Designing an antibody Fv against a Streptomycetaceae acyl carrier protein

The chemical problem at this site is a surface rich in aspartate and glutamate, with a few hydrophobic residues and stretches of loop backbone mixed in. Covering such a surface strips water from polar groups, and a binder has to repay that cost. The target is an acyl carrier protein from Streptomycetaceae. All structures and binding effects here are computed predictions, and none has been measured.

Target sequence: MTALYEPIKTKLAQHFNIPEDTITPDTTFDELGLDSLGKVELLCVLQDELGLRIPATDALSAGDTTFGQAVATVEAAQADGSAGEAAQHGTTAPVAGA

Starting Fv: VH: QVQLVQSGAEVKKPGSSVKVSCKASGGIFLRYGVSWVRQAPGQGLEWMGWIDQGRDATNYAQKFQGRVIITADESSNTAYMELNSLKSEDTAVYYCAKLFPLKNKNNPSIITYLMVIWGQGTMVTVSS VL: DIVLTQTPLSLPVSLGDQASISCRSSQSLLSSDGDNYLHWYLQKPGQSPKLLIYKASKRQSGVPDRFSGSGSGTDFTLKISRVEAEDLGVYFCSQTLNTDEITFGAGTKLELK

The predicted pose of the binder on its target:
């Protein structure tokens, strides 16, 4: 279980009135009934309330995306956000391997 | 805001049928489950059945088997409950509720449901 | 079918009282995963039911901590530590252990004396 798993799960449950026990790493957003607008709204909640860098809004677009995959994608965005911050200063080439 | 909005009140004659709709909005689909529950005036809650279109499953309460048809249309994000051969005792408020899956911790293939987000209810009155 | 018997059917209270509502099941609701598939709903006058407690003891988001659920197997209790006016209405227990025949208790009306 990753450091962001529980905080993100709590925000998902609170914001959409979803019982926490229905959210597992293998649960898909389709099973929870979130559509594309709901997924974008989740990313906004994570940014506004947890201060997280969010991935591109289409990163969770596949209907079979699991909650575990979503958490991993958000975690990856935290590291890439550091590299992306540097890129705003005119060093836009991805870091090698990025 | 997440909402289930049901069709309006209906007055029906004995022997006829009623079809109640339930449309979701506010970022929520009905594909992975809707349940229907009714409440006769001054009475308790009575489960009628559920559909889980995402798992290709439908179940009806034994009391309503043969009279109730529950369907869903993914493209319009709308579920329906049709009750046939209406009698005066079918006079009730009919609710839809979005289901959320509860997976067994030891075997996630074993799934049950919670009814969490409810529609506003639809009064169906059966009178001659 | 799994029959749920609620007691009392009517519970008159004063605001600020502690309230306790019982639900007894004809069969154990304890599943192989150690959880009890018994849930509590409140229906306020003129409104749809709202989920309060699920799996016997877990509070749904937004439910005040004055609500608590307990019990296992066949005997379950919902407690309200200090009743407020917004808590008045009918409380139903429900089981989903048997997804082929979901059932409700008859309800307990929490009302002012």
């Amino acid at each position: 279980m990753t450091a962001l798993y529980e905080p993100i799960k709590t925000k998902l449950a609170q914001h959409f009135n979803i019982p926490e026990d229905t959210i597992t790493p293998d649960t898909t957003f389709d099973e929870l009934g979130l559509d594309s607008l709901g997924k974008v709204e989740l990313l906004c909640v994570l940014q506004d309330e947890l201060g997280l860098r969010i991935p591109a809004t289409d990163a969770l677009s596949a209907g079979d995306t699991t909650f575990g995959q979503a958490v991993a994608t958000v975690e990856a965005a935290q590291a890439d956000g550091s590299a992306g911050e540097a890129a705003q200063h005119g060093t836009t080439a991805p870091v090698a391997g990025a | 805001q997440v909402q289930l909005v049901q069709s309006g009140a209906e007055v029906k004659k004995p022997g006829s049928s009623v079809k109640v709709s339930c449309k979701a909005s506010g970022g929520i689909f009905l594909r992975y489950g809707v349940s229907w529950v009714r409440q006769a005036p001054g009475q308790g809650l009575e489960w009628m059945g559920w559909i889980d279109q995402g798992r290709d499953a439908t179940n009806y309460a034994q009391k309503f088997q043969g009279r109730v048809i529950i369907t869903a249309d993914e493209s319009s994000n709308t579920a329906y409950m049709e009750l046939n051969s209406l009698k005066s005792e079918d006079t009730a408020v009919y609710y839809c509720a979005k289901l959320f899956p509860l997976k067994n911790k030891n075997n996630p293939s074993i799934i049950t449901y919670l009814m969490v987000i409810w529609g506003q209810g639809t009064m169906v009155t059966v009178s001659s | 079918d799994i029959v749920l018997t609620q007691t009392p059917l009517s519970l008159p209270v004063s605001l600020g009282d502690q309230a306790s509502i019982s639900c007894r099941s004809s069969q154990s609701l304890l599943s192989s995963d150690g959880d009890n598939y018994l849930h509590w709903y409140l229906q306020k006058p003129g409104q749809s039911p709202k989920l309060l407690i699920y799996k016997a003891s877990k509070r749904q988001s937004g439910v005040p901590d004055r609500f608590s659920g307990s019990g296992s197997g066949t005997d379950f209790t919902l407690k309200i530590s200090r009743v407020e006016a917004e808590d008045l209405g009918v409380y139903f227990c429900s089981q989903t252990l048997n997804t082929d025949e979901i059932t409700f208790g008859a309800g307990t009306k929490l009302e002012l004396k």

Numbering runs sequentially along each chain. Binder residues carry a VH or VL label, and unlabelled residues belong to the target. In the starting model, VH CDR-H1 runs alongside Gly33 and Asp35, VH Arg55 and VH Lys103 pair with Glu31, and CDR-H3 covers Pro19. VL meets the stretch from Asn17 to Asp21. Each trial is compared with the baseline, meaning the best design so far.

With VL Y54G installed, the binder is predicted to be far inferior. VL Tyr54, a framework residue, packs against Pro19 and Asp21 and hydrogen bonds to the backbone of Glu20 and Asp21. The glycine variant yields no reliable model of the complex, plausibly because removing the whole side chain takes away both the packing surface and the polar anchor.

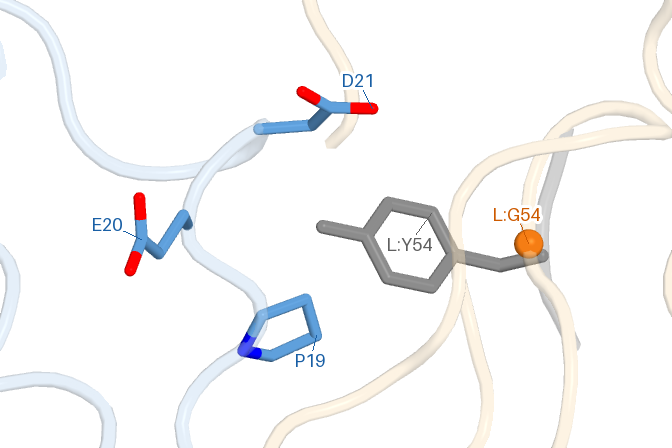
VL Y54G near Pro19, Glu20 and Asp21, with the old side chain gray, the new residue orange and target residues blue. Throughout, dashed lines are the polar contacts of just the one model drawn; the text counts only contacts that most of the models share.

There is reason to expect that VL S61F makes binding neither stronger nor weaker. VL Ser61 in CDR-L2 only grazes Ala13, Gln14 and Asn17, while phenylalanine rests against Gln14. A ring laid on a polar side chain at the rim probably buries too little to matter, so serine stays.

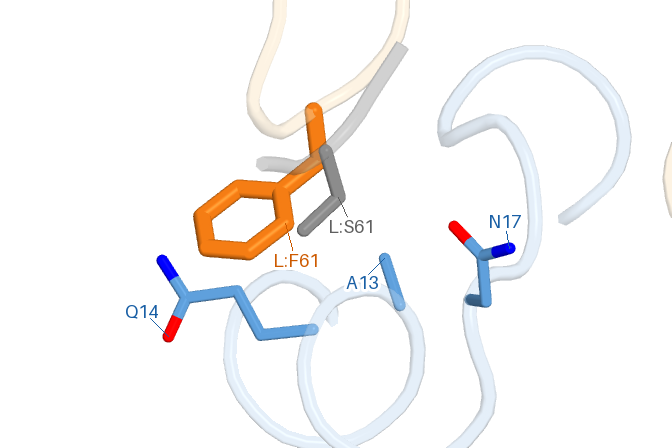
VL S61F beside Ala13, Gln14 and Asn17.

VH Y32L is a probable wash in the predictions. Leucine packs against Asp30 and Glu31 just as the CDR-H1 tyrosine does. Elsewhere, VH Phe29 gains Leu34, while VH Phe100 loses Leu32, VH Leu102 loses Thr22 and VL Gln60 comes off Pro19. The aromatic ring seems dispensable, but replacing it brings no advantage.

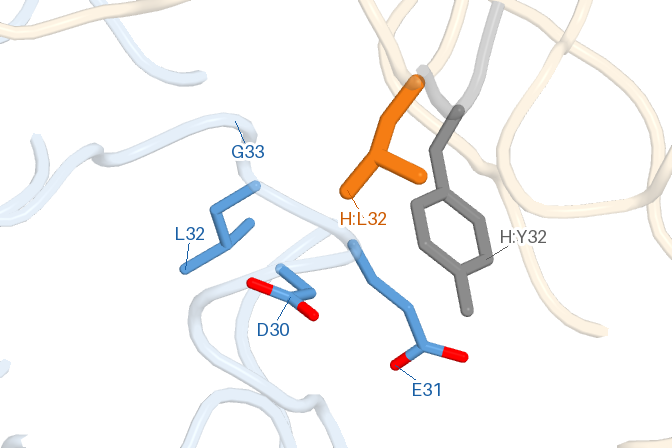
VH Y32L with Asp30, Glu31, Leu32 and Gly33.

Carrying VH G27N+K98T+K103R, the binder is expected to be inferior. In the baseline, VH Gly27 makes a backbone hydrogen bond with Asp35, VH Lys98 lightly brushes Glu31, Leu32 and Gly33, and VH Lys103 forms a salt bridge with Glu31. The variant has no dependable bound structure. Losing glycine's flexibility or a positive charge could hurt, but this trial cannot separate the mutations.

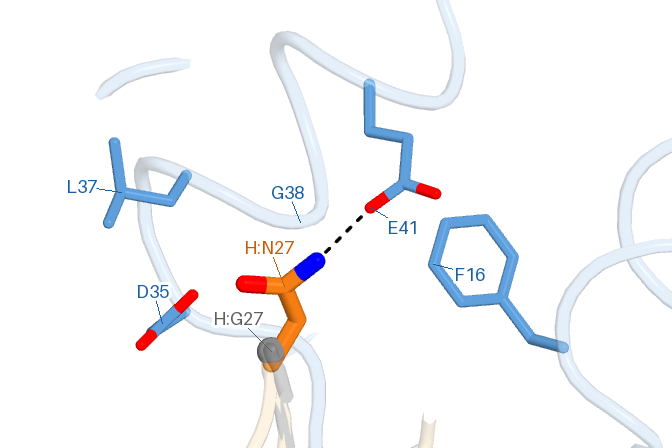
VH G27N near Phe16, Asp35, Leu37, Gly38 and Glu41.

The models suggest that VH R55Q leaves binding about as strong as before. VH Arg55 in CDR-H2 lies against Glu31 and forms a salt bridge with it, whereas glutamine makes no lasting target contact. An exposed ion pair may be worth little after desolvation, especially with VH Lys103 already serving that carboxylate. Arginine is retained.

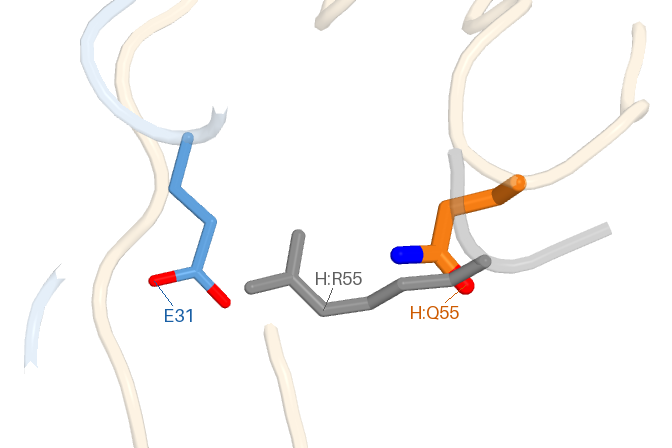
VH R55Q and Glu31.

For VH F29S, the prediction is an improvement. VH Phe29 in CDR-H1 packs against Gly33 and Asp35, and its backbone hydrogen bonds to that of Gly33. Serine keeps the bond and the Gly33 packing but leaves Asp35 alone. I infer that a greasy ring is a poor neighbour for this carboxylate and that the useful interaction comes from the main chain. VH Ser29 enters the baseline.

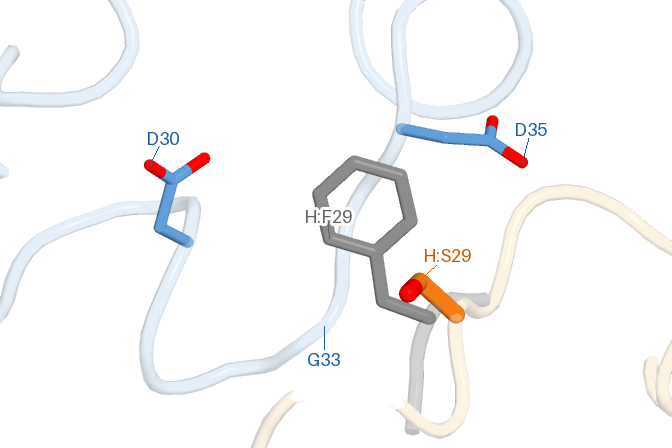
VH F29S alongside Asp30, Gly33 and Asp35.

With VH V116I in place, the predicted result is a poorer binder. VH Val116 in CDR-H3 sits on Pro19, and isoleucine keeps that contact while reaching Asn17. No lost interaction explains the decline, though the extra carbon may crowd a spot that valine already fills.

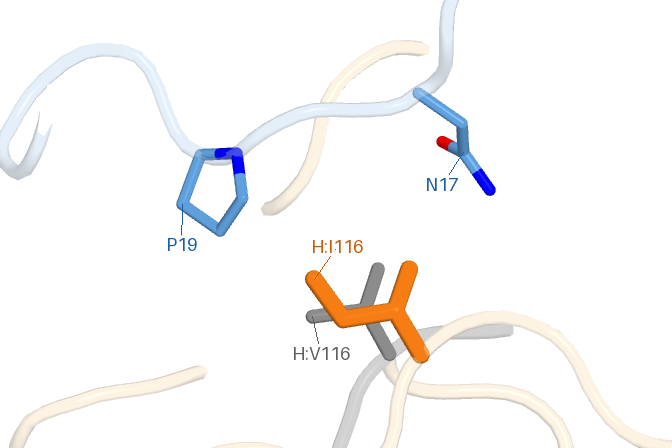
VH V116I next to Asn17 and Pro19.

VL K58R can be expected neither to strengthen nor to weaken binding. At this CDR-L2 position, lysine and arginine each pack against Asp21 and form a salt bridge with it, although VH Leu102 slips off Thr22 in the variant. Either cation appears to serve, and lysine stays.

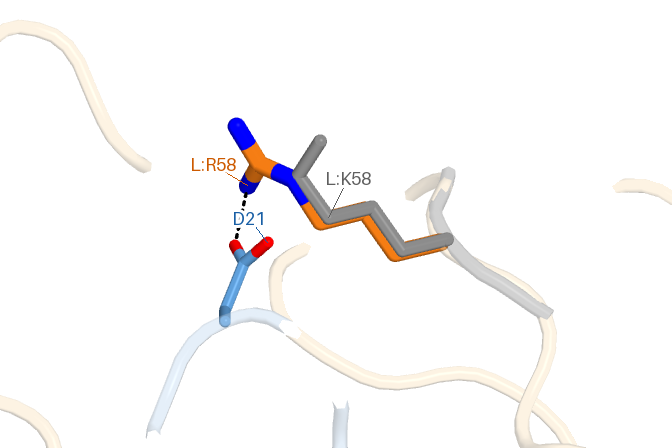
VL K58R facing Asp21.

VL Y54F comes out of the calculation as a probable impairment. Phenylalanine preserves the packing on Pro19 and Asp21 but cannot hydrogen bond to the backbone of Glu20 and Asp21. VH Leu102 also loses Thr22. Since the side chains differ only by a hydroxyl, that group likely earns its place by satisfying backbone that the ring shields from water.

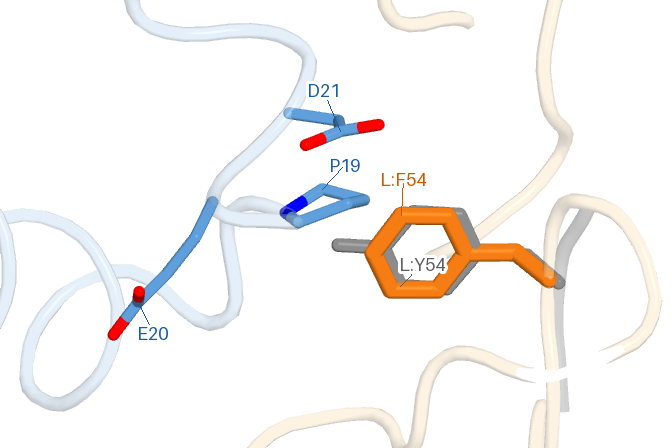
VL Y54F against Pro19, Glu20 and Asp21.

Given VH R55H, the binder is modelled as inferior. The salt bridge to Glu31 disappears, and histidine finds no stable target contact. Glutamine gave up the same bridge without a penalty, albeit on an earlier baseline, so lost charge is an incomplete explanation. The contacts do not show why histidine fares worse.

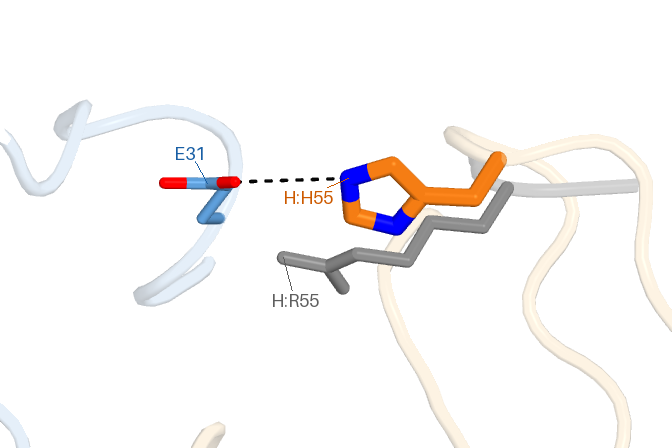
VH R55H near Glu31.

There is reason to expect that VH F100R makes binding much weaker. VH Phe100 in CDR-H3 nestles among Ile18, Pro19, Thr22 and Leu32, and with arginine no credible docked arrangement emerges. Although the target is acidic overall, this patch is largely nonpolar, and burying a charge in it is probably expensive.

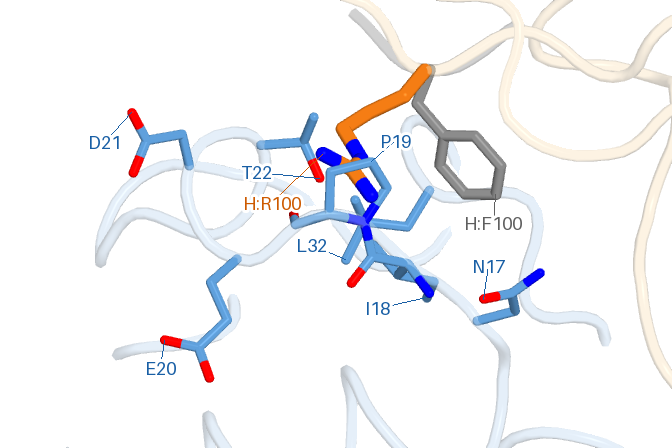
VH F100R laid onto the earlier design's pose, with Ile18, Pro19, Thr22 and Leu32 among the residues drawn.

VH K103R on its own is a predicted impairment. Arginine forms a salt bridge with Glu31 just as the CDR-H3 lysine does, so the contacts leave the difference unexplained. The broader guanidinium group may simply fit less well. This mutation could have contributed to the decline with VH G27N+K98T+K103R, though that does not clear the other two.

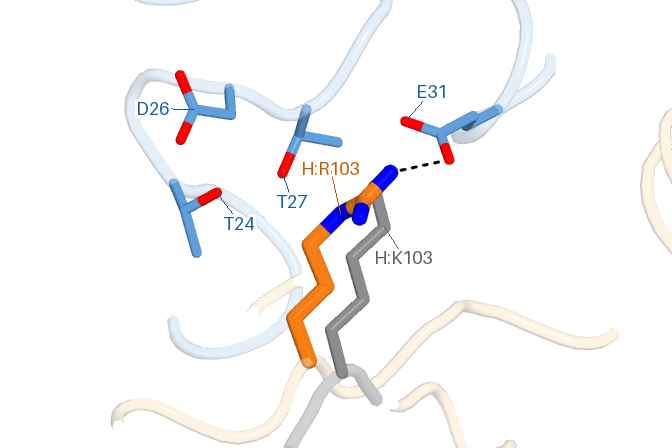
VH K103R with Thr24, Asp26, Thr27 and Glu31.

With VH S29R installed, the binder is predicted to be equivalent. Arginine keeps serine's backbone bond and packing at Gly33 and adds packing on Asp35, without a salt bridge. A long polar side chain is thus tolerated, suggesting that phenylalanine's drawback was its hydrophobic ring more than its size. Serine remains.

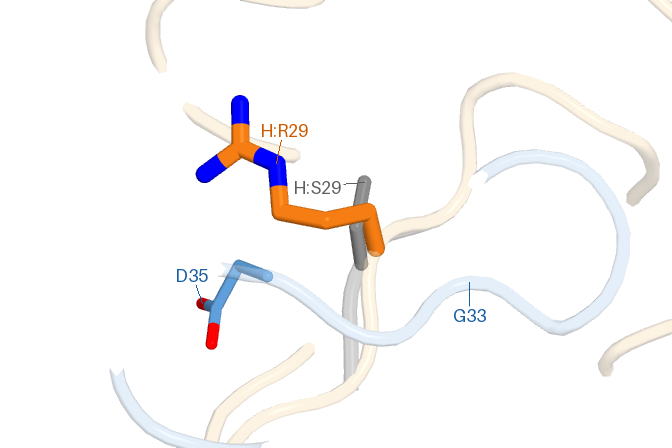
VH S29R beside Gly33 and Asp35.

Expect VL Y54S to weaken binding. Serine hydrogen bonds to Asp21 but gives up tyrosine's packing and its bonds to the target backbone. VL Lys55 and VL Lys58 lose their salt bridges to Asp21 as well. VH Pro101 gains Glu31, and VL Asp35 no longer sits near the like charge of Asp21, but these evidently do not compensate. The position seems to need ring and hydroxyl together.

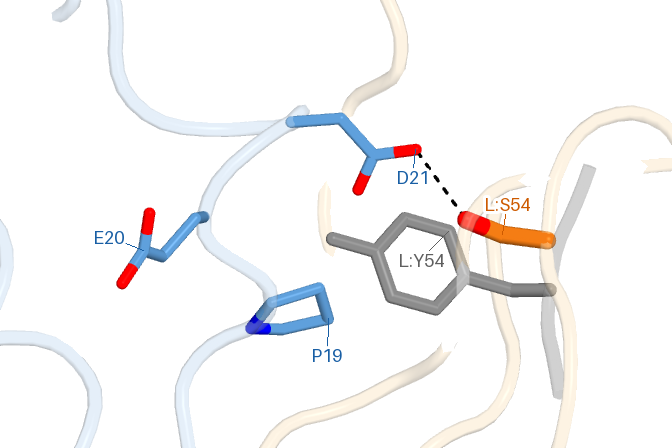
VL Y54S near Pro19, Glu20 and Asp21.

The computed verdict on VH L102A is a probable improvement. VH Leu102 in CDR-H3 presses on Asp21 and Thr22, while alanine only skims Thr22. VH Ser29 also stops packing on Gly33, and VL Lys55 on Asp21. Less contact can be better, perhaps here because leucine keeps water from a carboxylate while offering it no polar partner. VH Ala102 joins VH Ser29 in the baseline.

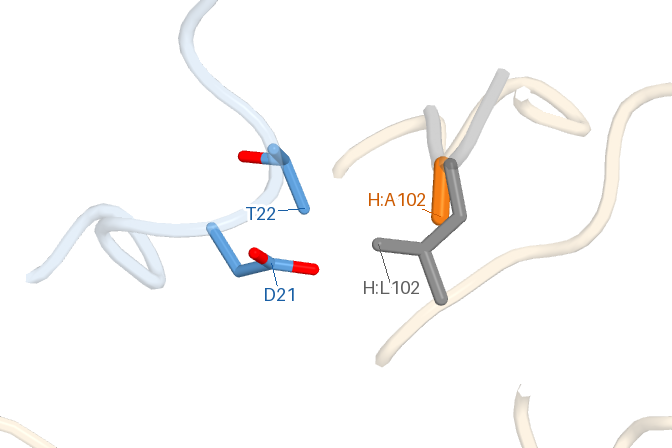
VH L102A by Asp21 and Thr22.

Bearing VH I28L+L30F+N104S, the binder is predicted to be far inferior. Leucine at VH 28 keeps isoleucine's packing on Phe16 and adds Leu34, while VH positions 30 and 104 have no consistent target contact before or after. VL Ser61 loses its packing on Gln14. These small shifts do not account for so large a drop. Altered loop shape is possible, but no single mutation can be blamed.

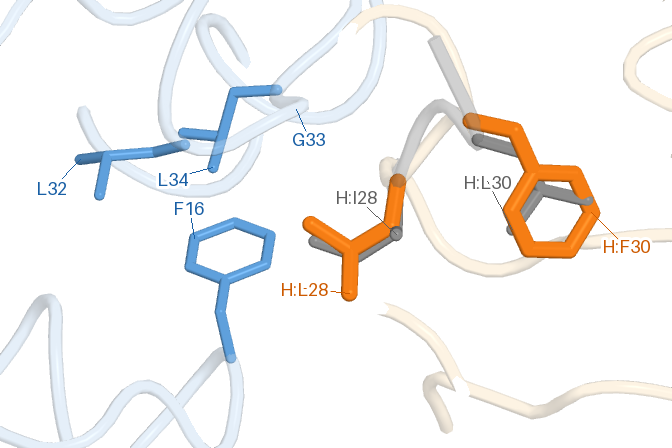
VH I28L and VH L30F with Phe16, Leu32, Gly33 and Leu34.

There is reason to expect that VH Y32G+G54Y+L114I makes binding stronger. Glycine at VH 32 largely vacates Asp30 and Glu31. Tyrosine at VH 54 in CDR-H2, where glycine had no steady contact, now packs on those residues and hydrogen bonds to Thr28. VH Ile114 sits on Pro19 as leucine did. Nearby, VH Ile28 gains Leu34, and VH Ser29 and VH Lys98 gain hydrogen bonds to the backbone of Gly33 and Leu32, respectively. In effect a tyrosine moves between loops, which may let CDR-H1 settle closer, but the credit belongs to the set. All three mutations enter the baseline.

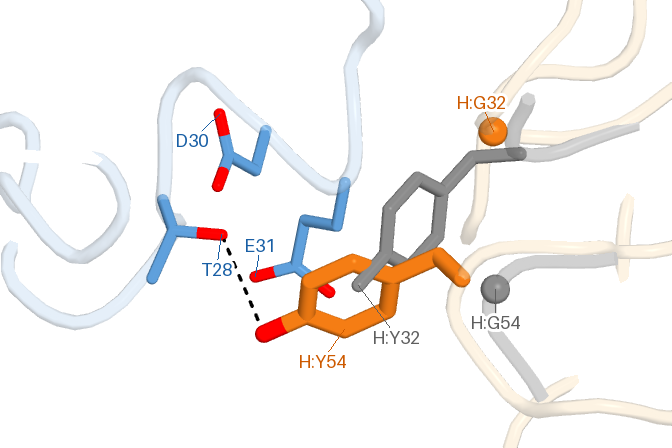
VH Y32G and VH G54Y around Thr28, Asp30 and Glu31.

VH S29P is predicted to be a large impairment. Proline packs on Gly33, Leu34 and Asp35, but serine's hydrogen bonds to Gly33 vanish. VH Gly27 loses its backbone bond to Asp35, and VH Lys98 and VH Phe100 lose their hold on Leu32. Unlike phenylalanine, serine and arginine, proline has no backbone NH to donate, and its rigid ring probably distorts the loop as well.

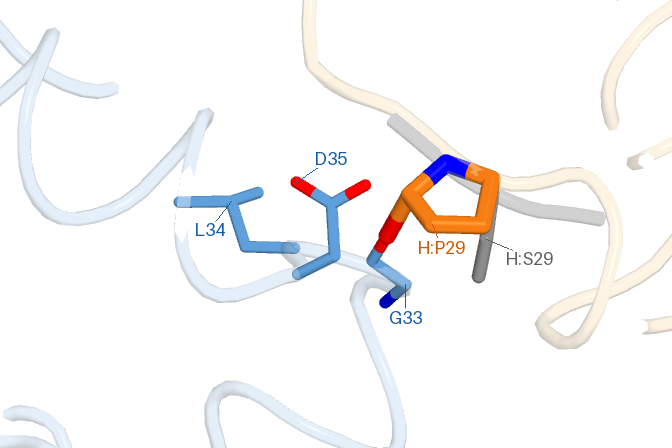
VH S29P against Gly33, Leu34 and Asp35.

The best design overall carries VH F29S+Y32G+G54Y+L102A+L114I with VL unchanged. It is predicted to bind far better than the starting Fv, and its interface is modelled with confidence.

Final Fv: VH: QVQLVQSGAEVKKPGSSVKVSCKASGGISLRGGVSWVRQAPGQGLEWMGWIDQYRDATNYAQKFQGRVIITADESSNTAYMELNSLKSEDTAVYYCAKLFPAKNKNNPSIITYIMVIWGQGTMVTVSS VL: DIVLTQTPLSLPVSLGDQASISCRSSQSLLSSDGDNYLHWYLQKPGQSPKLLIYKASKRQSGVPDRFSGSGSGTDFTLKISRVEAEDLGVYFCSQTLNTDEITFGAGTKLELK

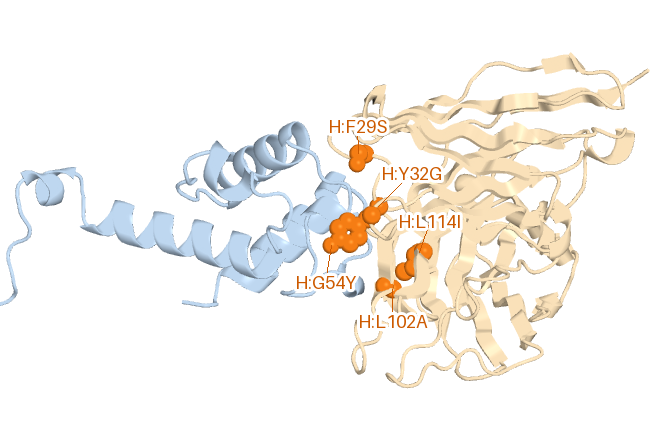
The whole final complex, with the target pale blue, the binder pale orange and side chains that differ from the start as orange spheres.

The predictions favor a binder built on two aromatic anchors. VH Phe100 covers Ile18, Pro19 and Leu32, and VL Tyr54 supplies a ring for Pro19 and a hydroxyl for the backbone of Glu20 and Asp21. Modest aliphatic side chains complete the cover on Pro19, with valine preferred to isoleucine at VH 116. CDR-H1 should keep its backbone paired with Gly33 and Asp35, using a polar residue at VH 29, while VH Ile28 rests on Phe16 and Leu34.

Around the acidic residues, the models favor lysine at VH 103 for Glu31, arginine or glutamine at VH 55, and lysine or arginine at VL 58 alongside VL Lys55 near Asp21. They also favor a small residue at VH 102, and tyrosine at VH 54 as part of a set with VH Gly32 and VH Ile114. They argue against a charge in the nonpolar patch, proline at VH 29, histidine at VH 55, trimming VL Tyr54, and hydrophobic bulk at VH 29 or VH 102, where it lies against a carboxylate.